# Substitutions in a nanobody against a Halobacterium NUDIX domain-containing protein

Target, the NUDIX domain-containing protein: MDDYALVLNVDAAVVRGDDYLVVKRSSEEEHAAGTLSFPGRKVDSDALGDAIRETARREDHDEVGVETGVVEYVTGSPFTANESTECLNVVVHCEYESGEPEVREPEEVADVFWLGYDELADHKDVPEQVREYADAVEASR

Starting nanobody (binder), numbered sequentially along the chain: QVQLQESGGGLVQAGGSLRLSCAVSGITASTLFMYWYRQAPGKQRELVAIIIPDDIILYADSAKGRFTISRDNTKNTVYLQMDNLKPEDTAVYYCNAEGGIDEYWGQGTQVTVSS

The predicted pose of the binder on its target:
């Protein structure tokens, strides 16, 4: 019946000084094309321990090519998908350590760059939910 | 030093209840992502429940409706209340925590459900 018991997604707000690492979603995406967001991915259903931190660090490396150290919880957004699937989106603050941001998954990501908080908060391509997440991260710092 | 210590396991008849405890020392549990996992003989360890800061909770389908995770911040302890237990719930149950740059595991506590 159900293959997985839950869906857990991690959005990684990678911060370097006053700047946030943002990705621009590919024009080939069916949803959210052209919008700016944080790197993010679903936690694998067979993850064992360190699930949230390791997912964030792996996504930062695999999607955009940066290495991060400390990962701290910022906020969570529970929701129900497809009428019955309980899901949780966890936003974490990741401290940038090294790497030059680059697009590693061009089918999903059109661009990656650093953006200061003030620009992010006012940007026309940043969805309201992402803006709310950025506000939460900024307040936690 | 951070330590997680499980307790509350044991033998129980099908339909019964147990409450597992994970006592946390050396760090404040409310700042951590806290998990219960279980591992039945011959099977892979599987996630049962998550409680994260802000007491947001998510359950695996196998636990939903029968198990309840909770946190008591005055005792720095996370609980797993297991009701209407079935033989297939027989497993070693592990408490796991992550936060900052570290992860922690307890030693496990055996739950055995007889028919």
């Amino acid at each position: 019946m159900d293959d997985y018991a839950l869906v857990l997604n991690v959005d990684a707000a990678v911060v370097r000084g006053d700047d946030y690492l943002v990705v621009k979603r590919s024009s080939e995406e069916e949803h959210a094309a052209g919008t700016l967001s944080f790197p993010g991915r679903k936690v694998d259903s067979d993850a064992l321990g360190d699930a949230i931190r390791e997912t964030a660090r792996r996504e930062d490396h695999d999607e955009v090519g940066v290495e991060t150290g400390v990962v701290e919880y910022v906020t969570g957004s529970p929701f129900t998908a497809n009428e019955s699937t309980e899901c949780l989106n966890v936003v974490v603050h990741c401290e940038y350590e090294s790497g030059e941001p680059e697009v590693r998954e061009p089918e999903e990501v059109a661009d990656v760059f650093w953006l200061g908080y003030d620009e992010l908060a006012d940007h026309k391509d940043v969805p309201e939910q992402v803006r709310e997440y950025a506000d939460a991260v900024e307040a936690s710092r | 030093q951070v330590q997680l210590q499980e307790s509350g396991g044991g033998l129980v008849q099908a339909g019964g209840s147990l409450r597992l405890s994970c006592a946390v020392s050396g760090i404040t549990a409310s700042t951590l992502f806290m998990y219960w996992y279980r591992q039945a003989p011959g099977k892979q360890r599987e996630l049962v429940a998550i409680i994260i800061p802000d007491d947001i909770i998510l359950y695996a389908d196998s636990a939903k409706g029968r198990f309840t995770i909770s946190r008591d911040n005055t005792k720095n302890t996370v609980y797993l209340q297991m009701d209407n237990l079935k033989p297939e719930d027989t497993a070693v149950y592990y408490c796991n925590a992550e936060g900052g740059i570290d992860e922690y595991w307890g030693q496990g506590t055996q739950v055995t459900v007889s028919s």

All structures and binding outcomes here come from computation, and none has been measured.

1. Binder P53, in CDR2, packs against target strand residue Y73 and hydrogen-bonds to it through its backbone. What does P53E do? Prediction: a large loss relative to the starting sequence, which remains the working design. No reliable binding pose emerges. Proline may both stiffen the loop and offer the tyrosine a nonpolar surface, jobs that glutamate does poorly.

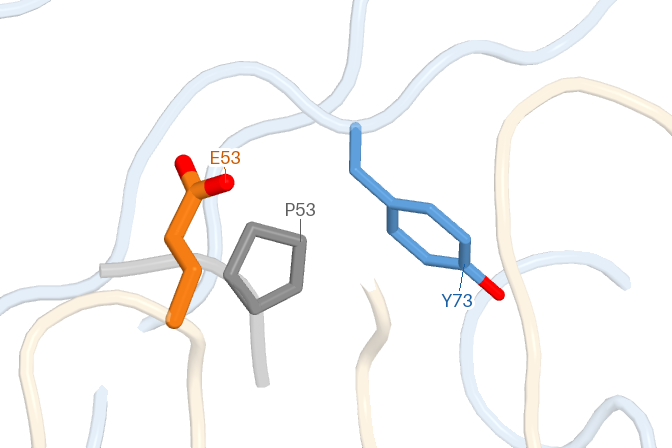
P53E beside target Y73, with the old side chain in gray, the new one in orange and target residues in blue. These views use one predicted model apiece and draw its polar contacts as dashes; the discussion ignores those that don't recur across predictions.

2. Binder I101, in CDR3, rests on target V70, and its backbone hydrogen-bonds to target R53. How does I101L compare? Prediction: affinity is essentially unchanged, and I101 stays. Leucine makes the same contacts, suggesting that the exact branching of this hydrophobic side chain matters little.

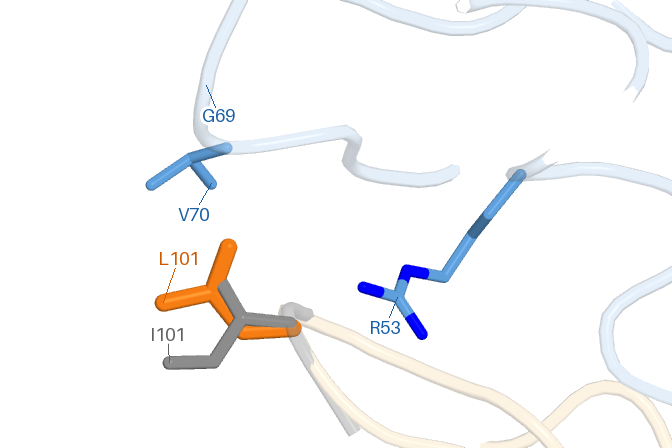
I101L with target R53, G69 and V70.

3. Binder I52, in CDR2, lies against target Y73. What follows from I52W? Prediction: the variant is expected to be a much weaker binder than the working design. The complex cannot be modelled with confidence. Tryptophan is probably too bulky for the space against the target's strands.

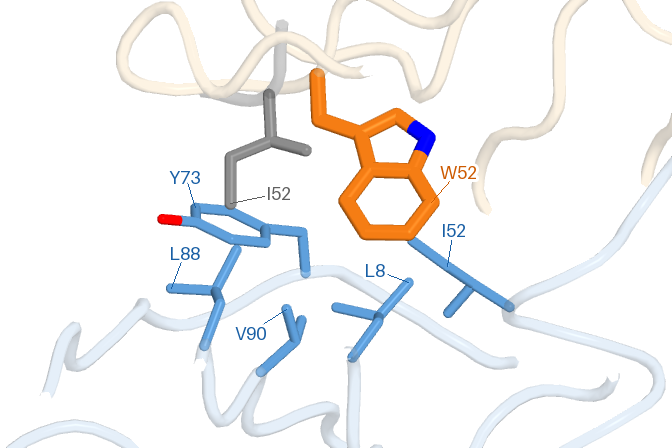
Binder I52W with target L8, I52, Y73, L88 and V90.

4. What if binder P53, the proline against target Y73, is changed by P53K? Prediction: affinity decreases sharply, so proline stays. The binder has no dependable placement. Both charges have now fared badly here, which points to the loss of proline's compact ring more than to the sign of the charge.

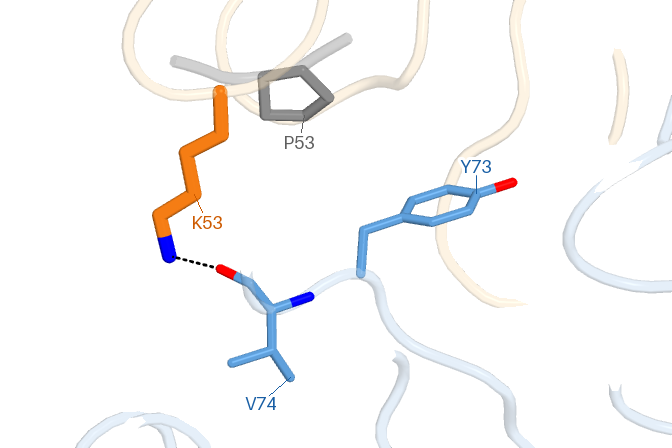
P53K with target Y73 and V74.

5. Binder E98, in CDR3, hydrogen-bonds to the backbone of target helix residues A51, I52 and R53. It also packs on target D50, I52 and R53, sitting near the like charge of D50. What is the effect of E98Q? Prediction: a loss against the working design, with no trustworthy pose. A carboxylate suits the exposed backbone NH groups at the start of a helix, and that benefit may outweigh repulsion from D50.

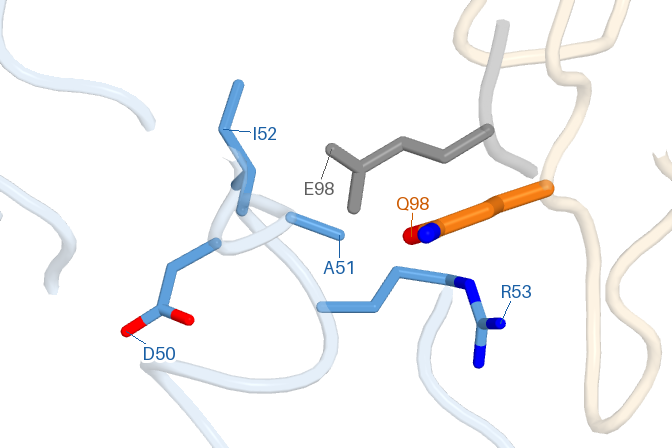
E98Q with target D50, A51, I52 and R53.

6. E98R puts a positive charge where binder E98 meets the target helix and D50. How does it fare? Prediction: it scores far below the working design, and E98 is retained. The pose is again uncertain. Arginine could in principle pair with D50, but it cannot accept hydrogen bonds from the helix backbone, which probably matters more.

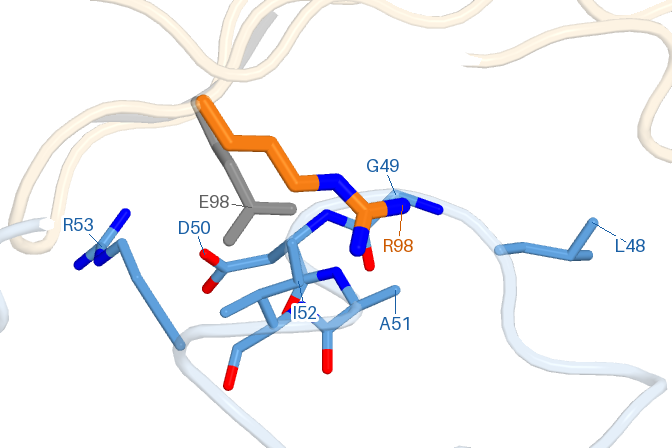
E98R, overlaid on the earlier design's pose, with target L48 through R53.

7. Binder L58, in CDR2, packs on target L6, E86 and L88. What happens with L58R? Prediction: the substitution is expected to reduce affinity greatly and is dropped. No convincing complex forms in the model. Despite the nearby acidic E86, placing a charge between two target leucines is likely to be costly.

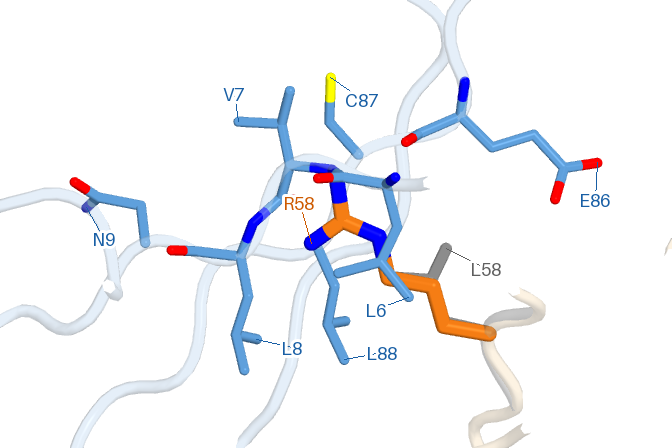
L58R, overlaid on the earlier design's pose, with target L6, L8, E86 and L88.

8. Binder D102, in CDR3, hydrogen-bonds to target R53 through its backbone. What does D102S change? Prediction: the variant scores level with the working design, which keeps D102. Serine only grazes target D50 and R53, so neither the hydrogen bond nor the acidic side chain appears essential.

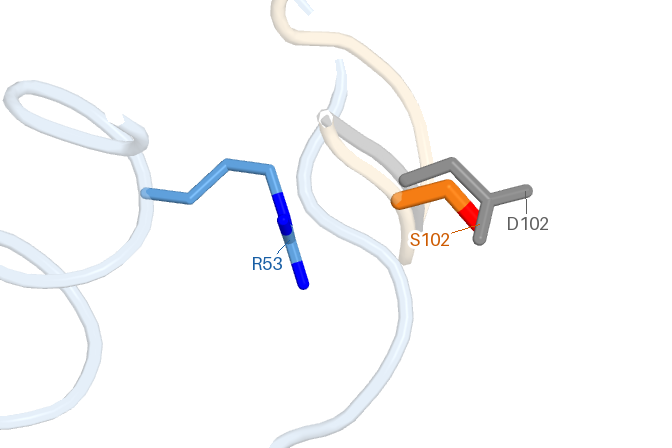
D102S with target R53.

9. Binder Y59, in CDR2, just brushes target A5 and L6, while binder P53 lies on target Y73. What comes of combining P53K and Y59R? Prediction: a large loss, and neither is kept. The binding pose is unresolved. P53K alone was already very damaging, so this design says little about Y59R.

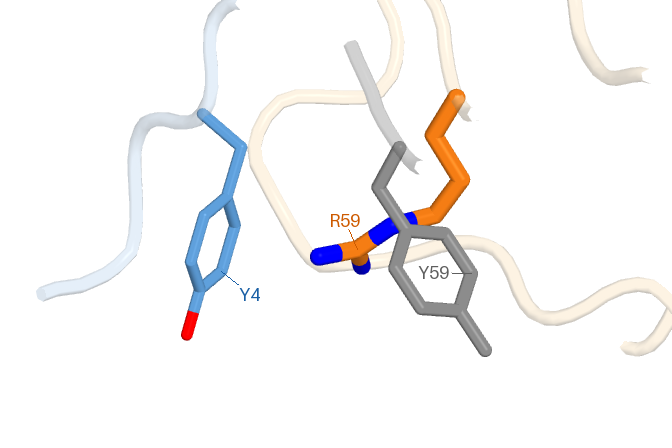
Y59R, from the design that also carries P53K, with target Y4.

10. How does Y59V alone affect binder position 59, with its light contact to target A5 and L6? Prediction: a gain, and this becomes the working design. Valine itself only skims L6. Elsewhere, binder Y35 gains a hydrogen bond to the target I52 backbone, binder I52 reaches target L88, and binder A60 packs on target L6. Binder Y37 and I101 lose their packing on target L48 and V70, respectively, and binder D102 loses its bond to target R53. The benefit may come from a resettling of the interface.

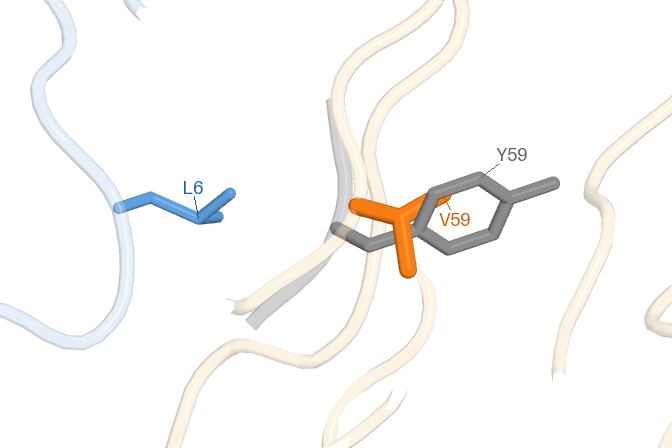
Y59V with target L6.

11. Binder E103, in CDR3, packs on target loop residues G49 and D50 and hydrogen-bonds to the D50 backbone. What does the shorter acid of E103D do? Prediction: affinity increases, and D103 joins V59 in the working design. Aspartate keeps those contacts, even though its charge lies close to that of D50. A less flexible side chain may make the same bond at lower cost, but the contacts alone do not explain the gain.

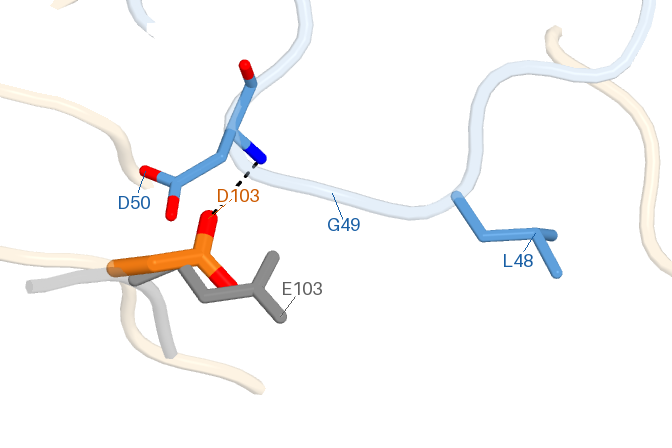
E103D with target L48, G49 and D50.

12. D103V removes the binder carboxylate that bonds to the target D50 backbone and sits near its charge. What is the result? Prediction: the variant scores far below the working design, so D103 stays. Valine still packs on target G49 and D50 but makes no hydrogen bond. Binder Y37 gains a bond to the target A47 backbone, and binder E98 packs on target R53, apparently without compensating. As at position 98, bonding to the backbone seems to count for more than avoiding a like charge.

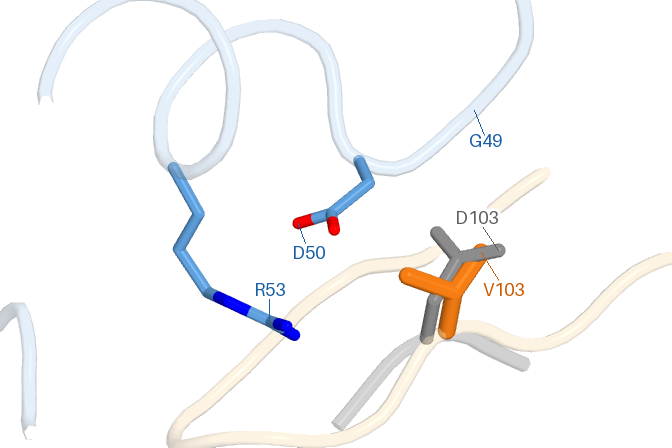
D103V with target G49, D50 and R53.

13. Binder I56, in CDR2, covers target G76, P78 and L88. How does I56T perform? Prediction: no appreciable change in affinity, and I56 remains. Threonine packs only on P78, and binder D54 stops packing on target Y73. The wider coverage of isoleucine seems to contribute little.

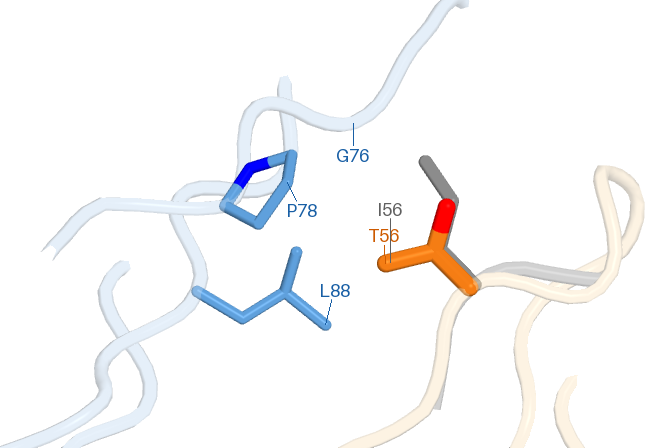
I56T with target G76, P78 and L88.

14. Binder D54, in CDR2, both packs on and hydrogen-bonds to target Y73. What about D54Y? Prediction: this is expected to be a far weaker binder, and it is set aside. The new tyrosine hardly reaches Y73. Binder E98, G99 and D102 gain contacts with target R53, but these apparently cannot replace a short hydrogen-bond acceptor beside Y73.

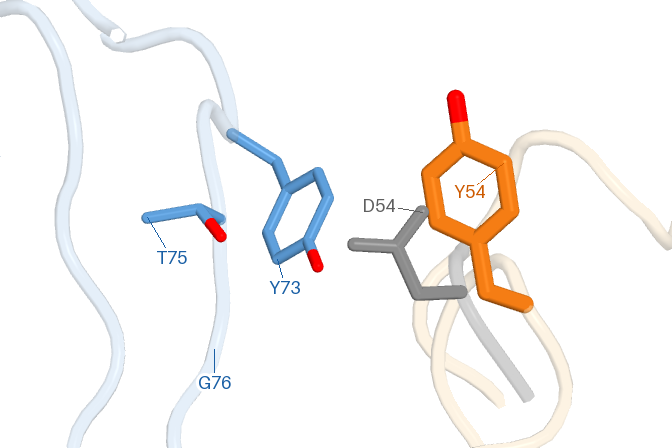
D54Y with target Y73, T75 and G76.

15. In the working design, binder Y35 of CDR1 packs on target A51. What does Y35Q do? Prediction: it is expected to reduce affinity, so Y35 stays. Glutamine makes only marginal contact with A51, and binder R45 loses its packing on target L48. The broad aromatic ring probably fills the space beside the helix better.

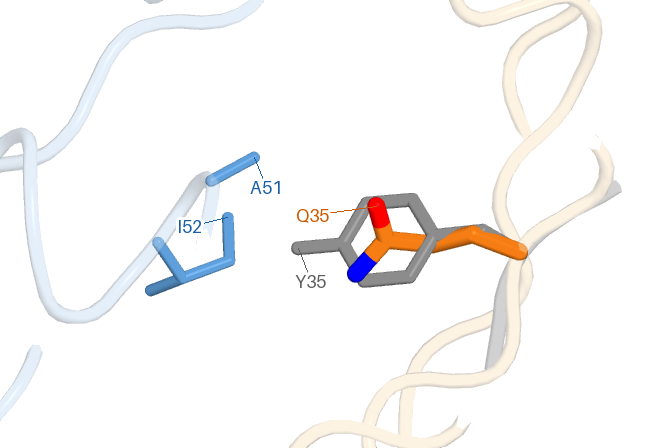
Y35Q with target A51 and I52.

16. Binder F33, in CDR1, packs on target I52, Y73 and V90, while binder D102 now lies only loosely by target D50 and R53. How do F33D and D102N fare together? Prediction: affinity decreases steeply, and both are discarded. The model yields no reliable pose. A charge on that hydrophobic patch is the likelier cause, since position 102 tolerated serine earlier, but neither substitution is tested alone.

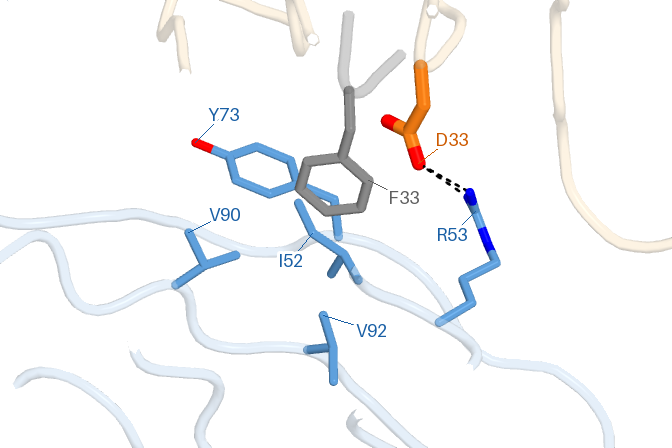
F33D, from the design that also carries D102N, with target I52, R53, Y73, V90 and V92.

17. In CDR2, binder I50 packs on target L8, and binder I52 on target Y73, L88 and V90. What follows from I50L with I52F? Prediction: a large loss, leaving the working design as it is. Leucine only grazes target L8 and L88. Phenylalanine keeps the old contacts and adds target I52, but binder F33, I56 and L58 lose their packing on target V90, P78 and L88, respectively. The ring may crowd its neighbors, in keeping with I52W, although I50L could also be responsible.

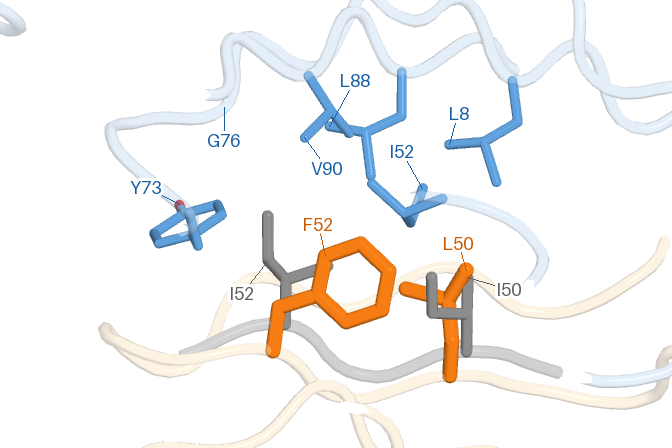
Binder I50L and I52F with target L8, I52, Y73, L88 and V90.

18. Binder I52 touches target Y73, L88 and V90, and binder G100, in CDR3, has only faint contact with target R53 and V71. What do I52V and G100P do together? Prediction: the pair is expected to enhance affinity, and both enter the working design. Valine packs on Y73 alone, while proline lightly brushes target R53, G69, V70 and V71. Valine may ease crowding and proline may stiffen CDR3, but their contributions cannot be separated.

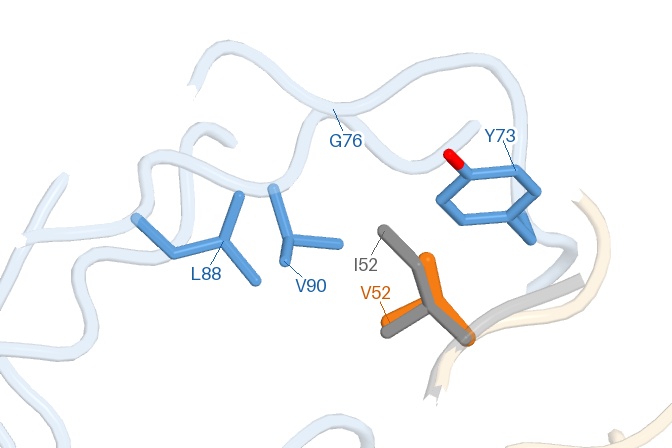
Binder I52V, from the design that also carries G100P, with target Y73, G76, L88 and V90.

The best design overall carries I52V, Y59V, G100P and E103D. It is expected to be a much stronger binder than the starting nanobody, and its interface is modelled with confidence.

Final sequence: QVQLQESGGGLVQAGGSLRLSCAVSGITASTLFMYWYRQAPGKQRELVAIIVPDDIILVADSAKGRFTISRDNTKNTVYLQMDNLKPEDTAVYYCNAEGPIDDYWGQGTQVTVSS

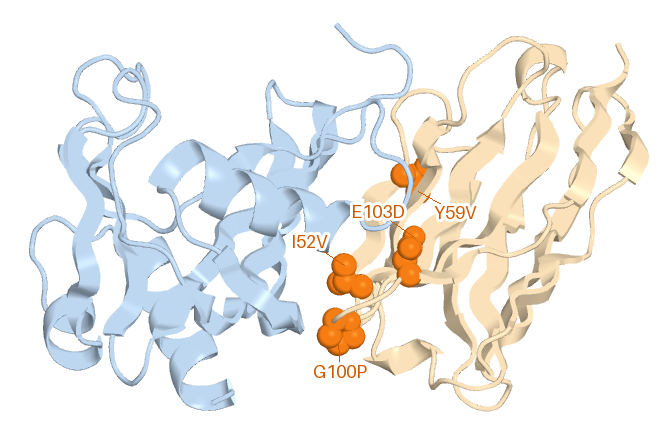
The final complex, with the target in pale blue, the binder in pale orange and side chains that differ from the start as orange spheres.

What does this target want from a binder? Along its strands and neighboring L6, the predictions favor well-fitted nonpolar side chains: binder P53 against target Y73, binder L58 between target L6 and L88, and probably binder F33 over target I52, Y73 and V90. Binder D54 adds a hydrogen bond to Y73. Position 52 does best with a modest aliphatic residue, and valine is preferred to tyrosine at 59.

Around the target helix and the loop before it, the predictions favor acids that bond to backbone, binder E98 and D103, even close to target D50. Binder Y35 supplies aromatic packing on target A51. Positions 56, 101 and 102 tolerate the mild changes tried singly, and proline at 100 is supported only alongside V52.

The changes to avoid, on these predictions, are charges at binder 53, 58 and probably 33, large rings at 52 or 54, glutamine at 35, and removal of the acid at 98 or 103.